A minibinder against NedR

The target was NedR, a putative transcriptional regulatory protein from an unclassified Arthrobacter, possibly represented here by one domain.

Target sequence: MDVRQALESGLIGSSMDVMTAEQLALIEEAVKRMEELAASGENFVAADAEFHRRLFEPLNNELLINLMGVFWKVYRKIHVEIGSDNEDLVATAAMHRSIYTAVATGDKLAAAELLNRHFDGIRRRISEAVAV

Starting binder, 83 residues: SDEIRRFLMELLESLLFDIVEFEESGDEEIIDEILDEFEGFSDSELEQLIEMLEEIAEENPGLAPFAYRFISYFRRILRRRRQ

The site was mostly helical, with hydrophobic target residues such as L63, L67, F71 and V74 lying near charged K73 and K77. All structures and binding effects were model predictions, and experiments might show otherwise. Each mutant was made from the best design so far, and its replacements were carried forward only if it did better.

The first mutant had L to K at position 15 and E to L at 21. Binder L15 had rested on target V74, and binder E21 had grazed target V130. Next to the start, it was predicted to bind worse. The binder shifted, and neither new residue held a contact. Putting a charge against a hydrophobic surface was a plausible cause.

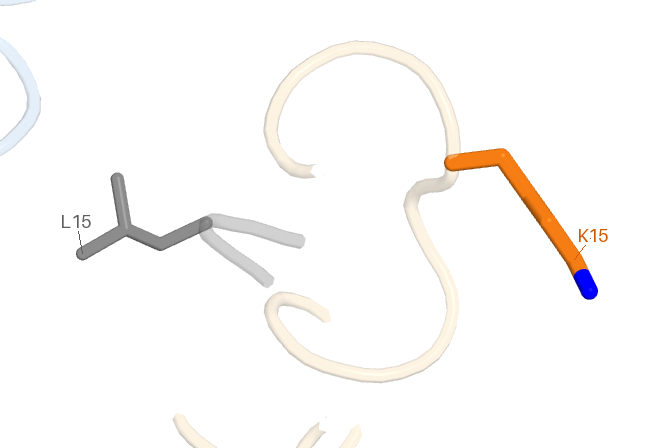
L to K at position 15, with the old binder laid onto the new pose, the old side chain gray, the new orange, and no target residue (otherwise blue) near enough to draw. Throughout, dashed lines are the polar contacts of just the one model drawn; the description keeps to bonds found in a majority of the models.

The next replacements were R to Y at position 6, F to I at 22, F to Y at 41 and M to V at 52. Binder F22 had touched target V74 and I78, and binder F41 target L63, N66, L67 and V70, while the others made only faint contact. The set hurt predicted binding. The tyrosine at 41 traded some packing for backbone hydrogen bonds and the isoleucine scarcely reached NedR, but no single cause stood out.

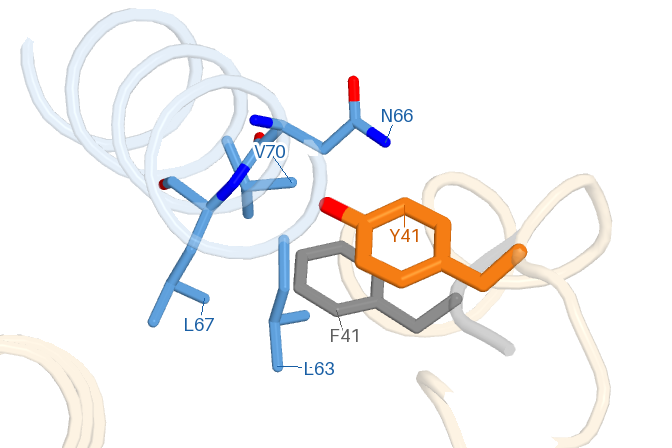
F to Y at position 41, with target L63, N66, L67 and V70.

E to Y at position 3 and L to Y at 12 replaced a hydrogen-bond partner of target S14 and a neighbor of target L67. With these, modelled engagement was preserved. Binder Y3 lay against target L7, G10 and L11, and binder Y12 still reached target L67, suggesting room for a ring at both positions.

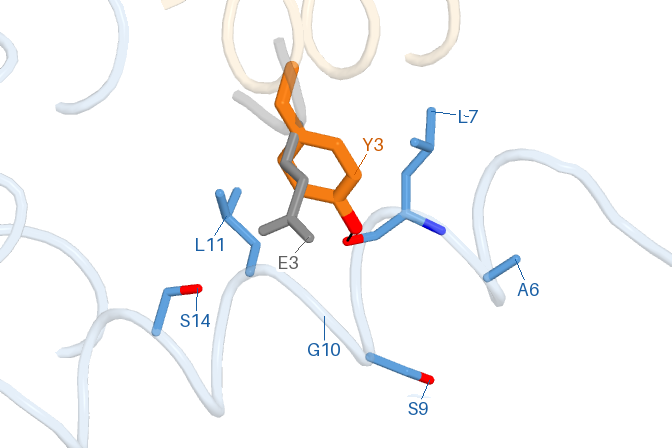
E to Y at position 3, with target L7, G10, L11 and S14.

Consider F to Y at position 22, which had touched target V74 and I78, with E to R at 33, which had formed a salt bridge with target K77. The pair left predicted binding about the same. The tyrosine met target I78 and I82. The arginine faced a like charge in target K77 but paired with target E81, perhaps in compensation.

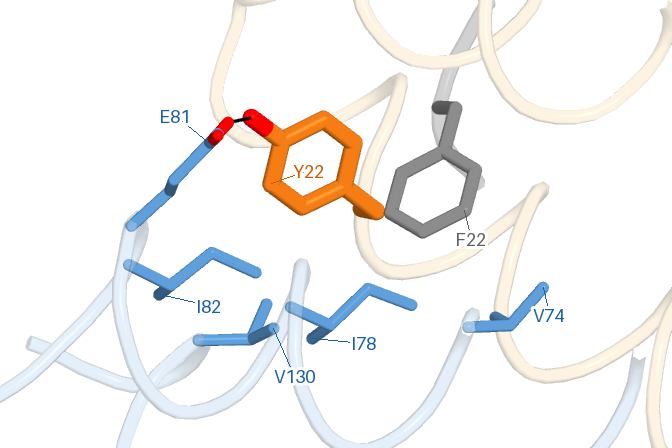
F to Y at position 22, with target V74, I78, E81 and I82.

Another mutant combined E to Q at position 3, I to V at 4, R to K at 6 and F to A at 7. The phenylalanine had made the broadest contact, including target L7, L11, L64 and M68. Compared with the start, the mutant was predicted to bind equally well. Alanine gave up nearly all that packing and valine met target N61, so the ring seemed dispensable in this setting.

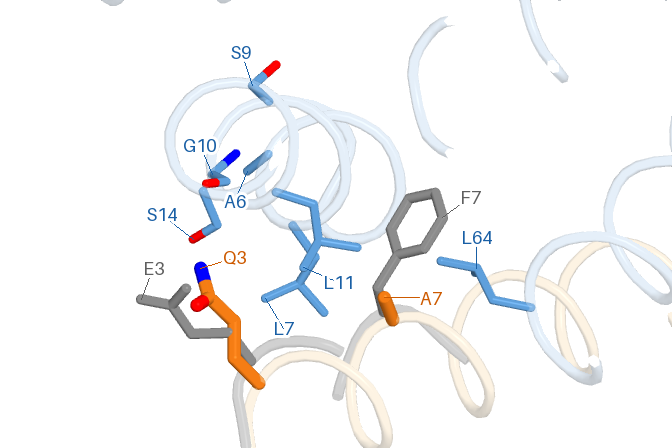
F to A at position 7 and E to Q at 3, with target L7, L11, S14 and L64.

Next came D to M at position 18, which had only brushed target V74, and E to R at 58, which had no stable contact. They helped predicted binding and were carried forward. Binder M18 settled among target F71, V74, Y75, I78 and I126, while the arginine stayed off the interface. The gain probably came from exchanging a carboxylate, which is costly to bury, for a flexible nonpolar chain.

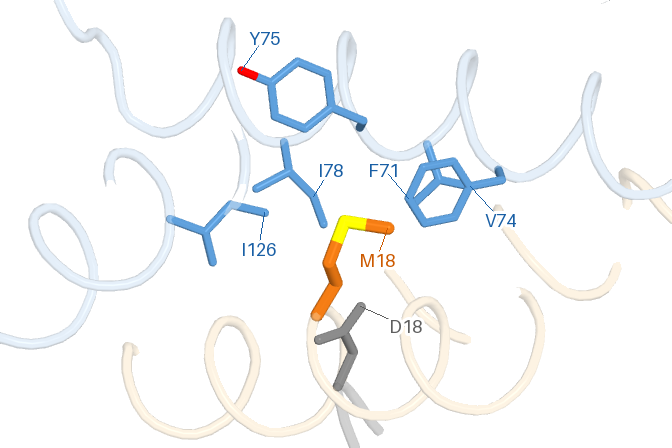
D to M at position 18, with target F71, V74, Y75, I78 and I126.

That design took on I to E at position 4, L to Y at 11, M to R at 18 and F to L at 22. Besides the methionine's patch, the main former partners were target L67, M68 and F71 for binder L11, and target I78, E81 and I82 for binder F22. Modelled engagement was impaired. The pose shifted, the new leucine held no contact, and the arginine paired with target D2. Losing the methionine's hydrophobic packing likely contributed.

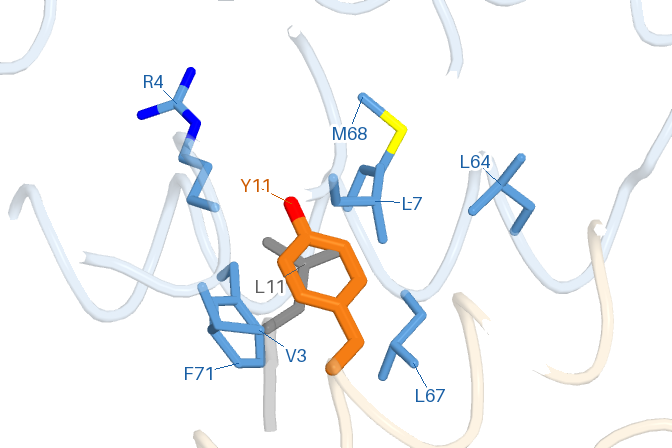
L to Y at position 11, with target V3, R4, L7, L67, M68 and F71.

Take L to I at position 11 with F to Y at 41, both former neighbors of target L67. Together they left predicted binding much as it was. The isoleucine kept target L67 and F71 but lost M68. The tyrosine hydrogen-bonded to the backbone of target N66 and L67, which may have offset its reduced packing.

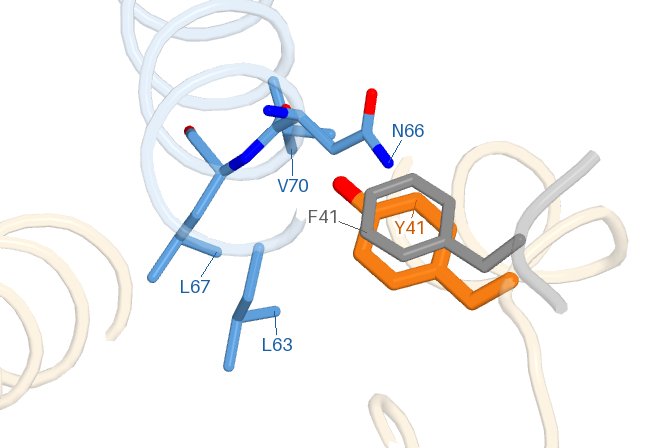
F to Y at position 41, beside target L63, N66, L67 and V70.

F to L at position 7 and L to P at 11 replaced residues that had both leaned on target M68. Next to the best design so far, this mutant was predicted to bind worse. The new leucine kept only target L11, and the proline met target V3 and F71. Proline lacks the backbone amide hydrogen a helix uses, so it may have distorted the binder's first helix.

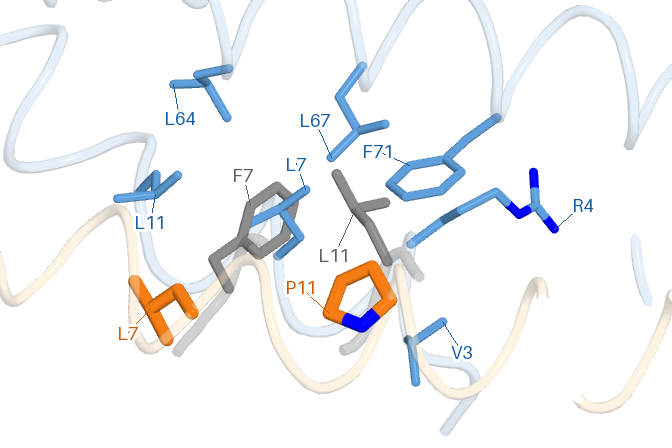
F to L at position 7 and L to P at 11, with target V3, L11, L64 and F71.

Then came L to I at position 8, D to Y at 27, E to R at 45 and Q to N at 48. The aspartate had sat near target E81, and the rest against target L63. The set hurt computed binding. Although the arginine paired with target E62 and the tyrosine met target I82, binder I8 lost target L67, and binder L11 lost target M68 and F71. Looser central packing may have outweighed the peripheral gains.

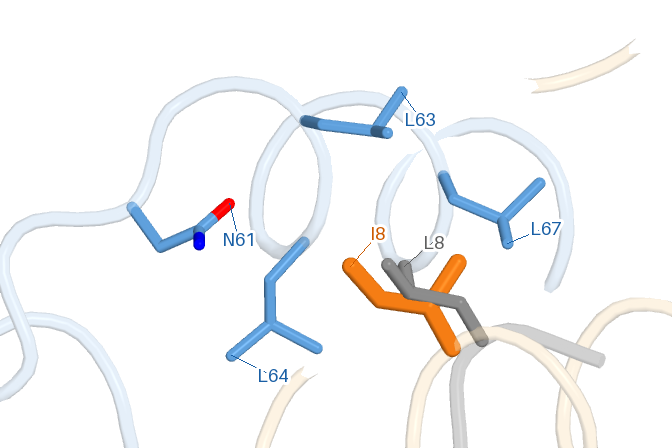
L to I at position 8, with target N61, L63, L64 and L67.

F to L at position 22 replaced a ring lying on target I78, E81 and I82, and I to P at 30 a neighbor of target K77. With both, predicted engagement was preserved. The leucine retained only target I78 and the proline made no lasting contact, suggesting that the lost packing mattered little.

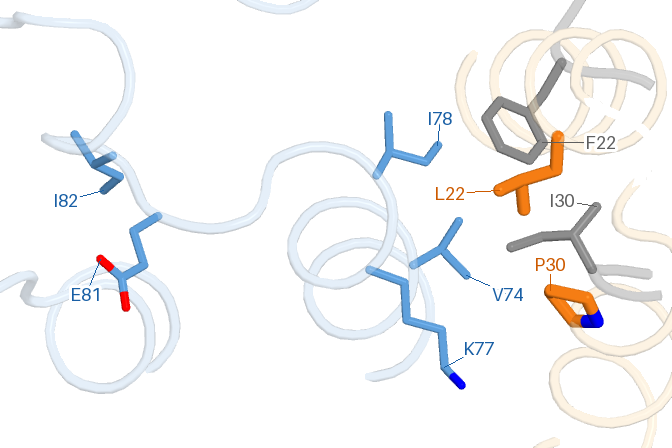
F to L at position 22 and I to P at 30, with target K77, I78, E81 and I82.

Consider L to H at position 12, E to G at 33, F to M at 41 and E to R at 45. The old residues had together covered target L63, N66, L67, V70 and K77. Predicted binding became far worse. The binder could not be placed reliably, so no new contacts could explain the loss, though disturbing several anchors at once was a possible cause.

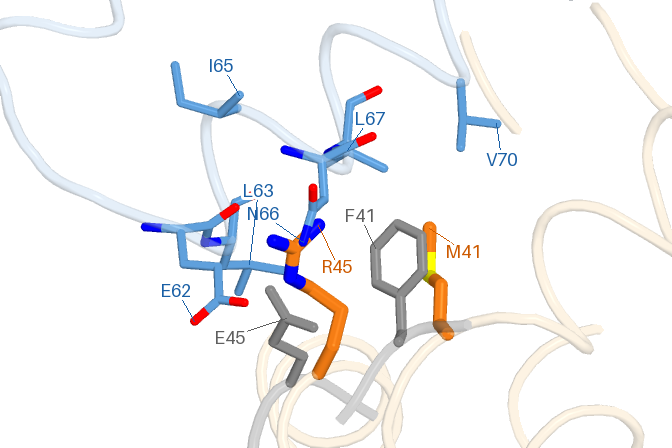
F to M at position 41 and E to R at 45, laid onto the earlier design's pose, with target E62, L63, N66 and L67.

Another mutant carried E to R at position 3, E to F at 21, F to V at 22 and L to A at 49, whose former partners included target L11, V130, I78 and L63, respectively. It was predicted to bind about as well as the best design so far. Binder F21 spread over target I78, E81, I82 and A129, perhaps making up for contacts that the smaller valine and alanine gave up.

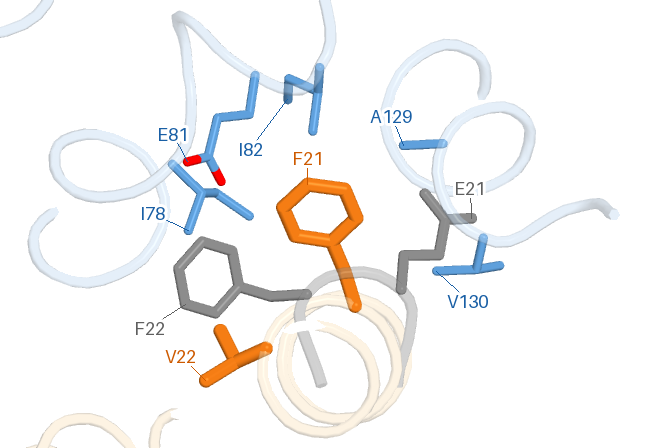
E to F at position 21 and F to V at 22, the old binder laid onto the new pose, with target I78, E81, I82 and A129.

L to I at position 11 returned with I to A at 30. The leucine had touched target L67, M68 and F71, and binder I30 target K77. The pair did not appreciably change predicted binding. Contacts with target M68 and K77 dropped away at these positions, while binder L15 gained target V70, so small adjustments apparently absorbed the change.

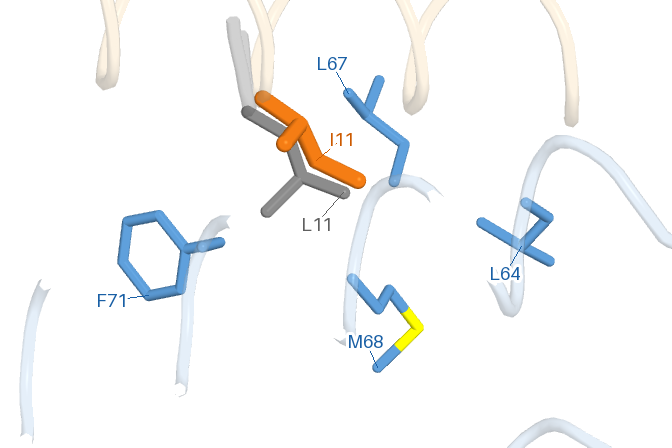
L to I at position 11, with target L64, L67, M68 and F71.

E to I at position 21 and E to Q at 45 removed acids lying against target V130 and against target L63 and N66, respectively. Modelled engagement was enhanced, and both were carried forward. The isoleucine touched target A129 as well as V130, while the glutamine kept the packing and the hydrogen bond to target N66. A better nonpolar match, less negative charge near target E62, or both could have been responsible.

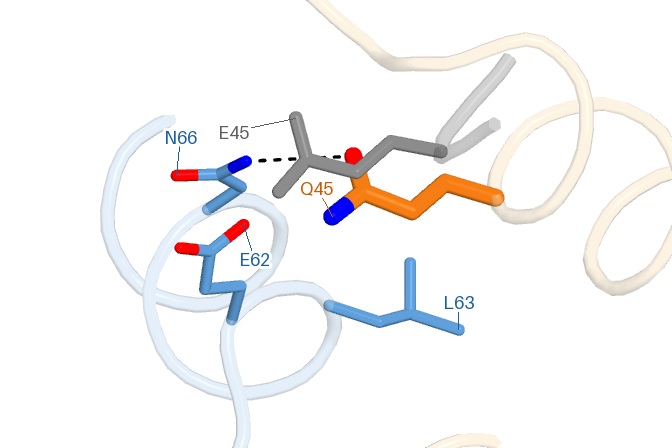
E to Q at position 45, with target E62, L63 and N66.

Now take L to F at position 11, L to K at 15, E to N at 37 and F to R at 38. The glutamate had paired with target K73, and the others had covered target L67, M68, V70, F71 and V74. The set made predicted binding far worse. No dependable pose emerged, so a penalty for driving charges into the hydrophobic center remained only an inference.

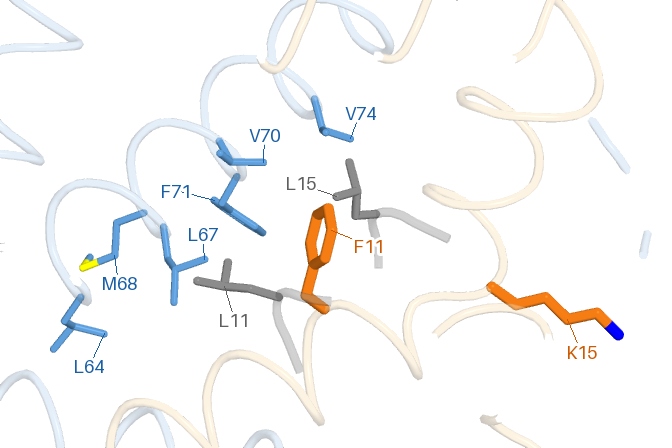
L to F at position 11 and L to K at 15, with target L67, M68, V70, F71 and V74.

A further mutant had S to L at position 14, E to K at 24, I to V at 34 and P to D at 65. The serine had touched target F71, the glutamate had grazed target V130, the isoleucine had met target V74, and the proline had no partner. Next to the best design so far, it was predicted to bind better, and all four replacements were kept. Binder L14 reached target F71, R123 and I126, and binder K24 hydrogen-bonded to the backbone of target V130. Extending the nonpolar face beside binder M18 plausibly helped, though no replacement was tested alone.

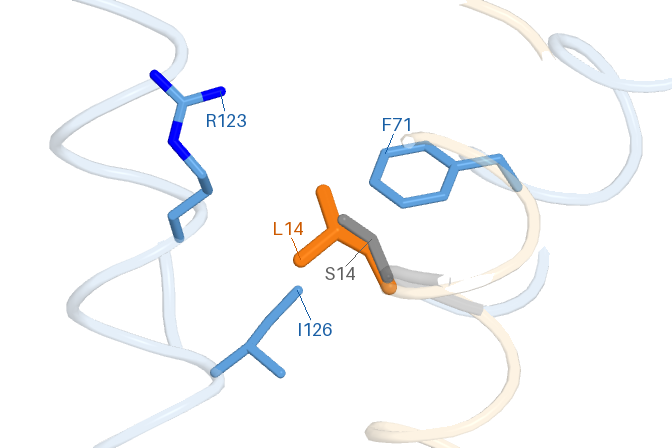
S to L at position 14, with target F71, R123 and I126.

Next were D to L at position 2, E to A at 3, L to M at 11 and V to T at 20. Only the glutamate, on target G10, and the leucine, on target L67, M68 and F71, had made firm contact. The set left computed binding about the same. Methionine kept target M68 and F71, apparently an adequate nonpolar substitute.

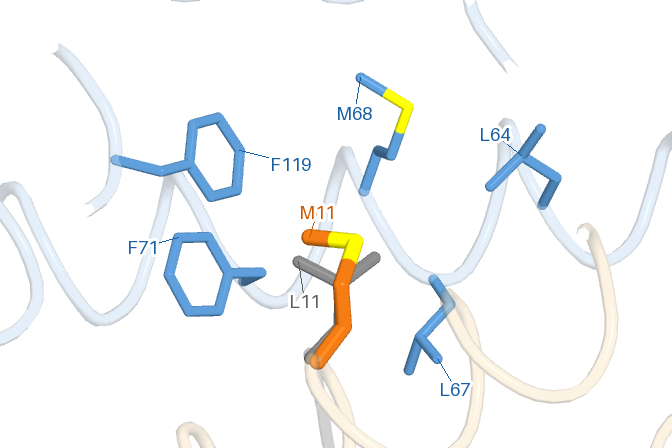
L to M at position 11, with target L67, M68 and F71.

F to L at position 7 and L to N at 14 replaced a ring on target L11, L64 and F119 and a leucine on target F71, R123 and I126. With both, predicted engagement was severely impaired. Binder L7 lost target F119, the asparagine only skimmed its neighbors, and binder K24 lost its hydrogen bond. Reduced nonpolar packing at 14 likely mattered, but leucine at 7 may have shared the blame, even though alanine had been tolerated there.

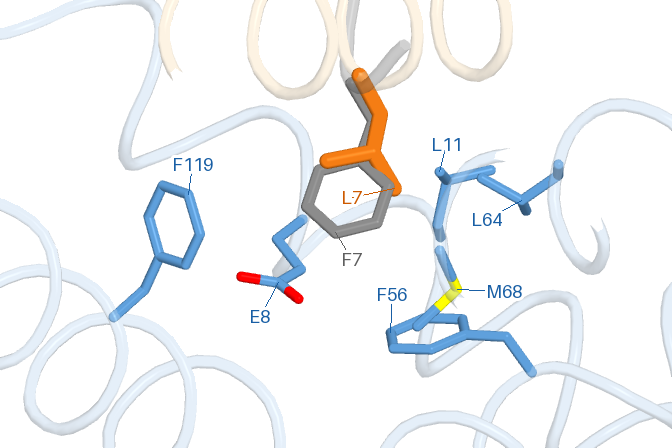
F to L at position 7, with target L11, L64, M68 and F119.

The best design overall carried L14, M18, I21, K24, V34, Q45, R58 and D65. It was predicted to bind far better than the start, with a confidently modelled interface.

Final binder: SDEIRRFLMELLELLLFMIVIFEKSGDEEIIDEVLDEFEGFSDSQLEQLIEMLEEIARENPGLADFAYRFISYFRRILRRRRQ

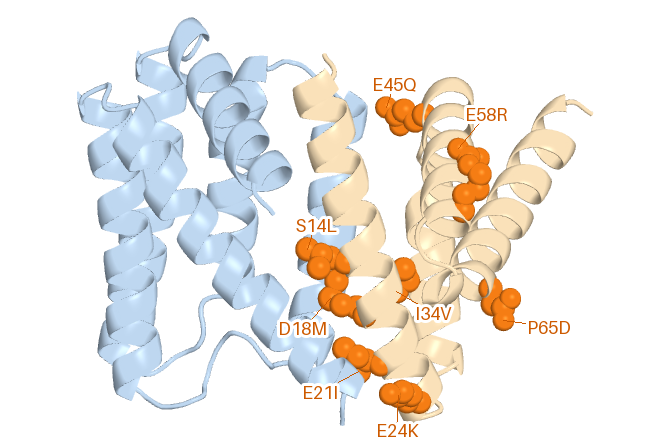
The final complex, with the target pale blue, the binder pale orange and side chains that differ from the start as orange spheres.

The predictions favored a long nonpolar face on the binder's first helix. Binder L8, L11, L12 and L15, supported by F38 and F41, covered the target helix from L63 to V74. Binder L14, M18 and I21 extended that face toward target Y75, I78, I126 and V130, although each arrived with other replacements. Polar residues lined the rim, with binder E33 and E37 pairing with target K77 and K73, and binder Q45 and K24 hydrogen-bonding to target N66 and the V130 backbone.

Binder positions 3, 22 and 30 tolerated variety, position 11 accepted isoleucine or methionine, and position 41 could take tyrosine. Within the limits of combined replacements, the predictions argued against charge at 15, 18 or 38, proline at 11, a small polar residue at 14, and disturbing several central contacts at once.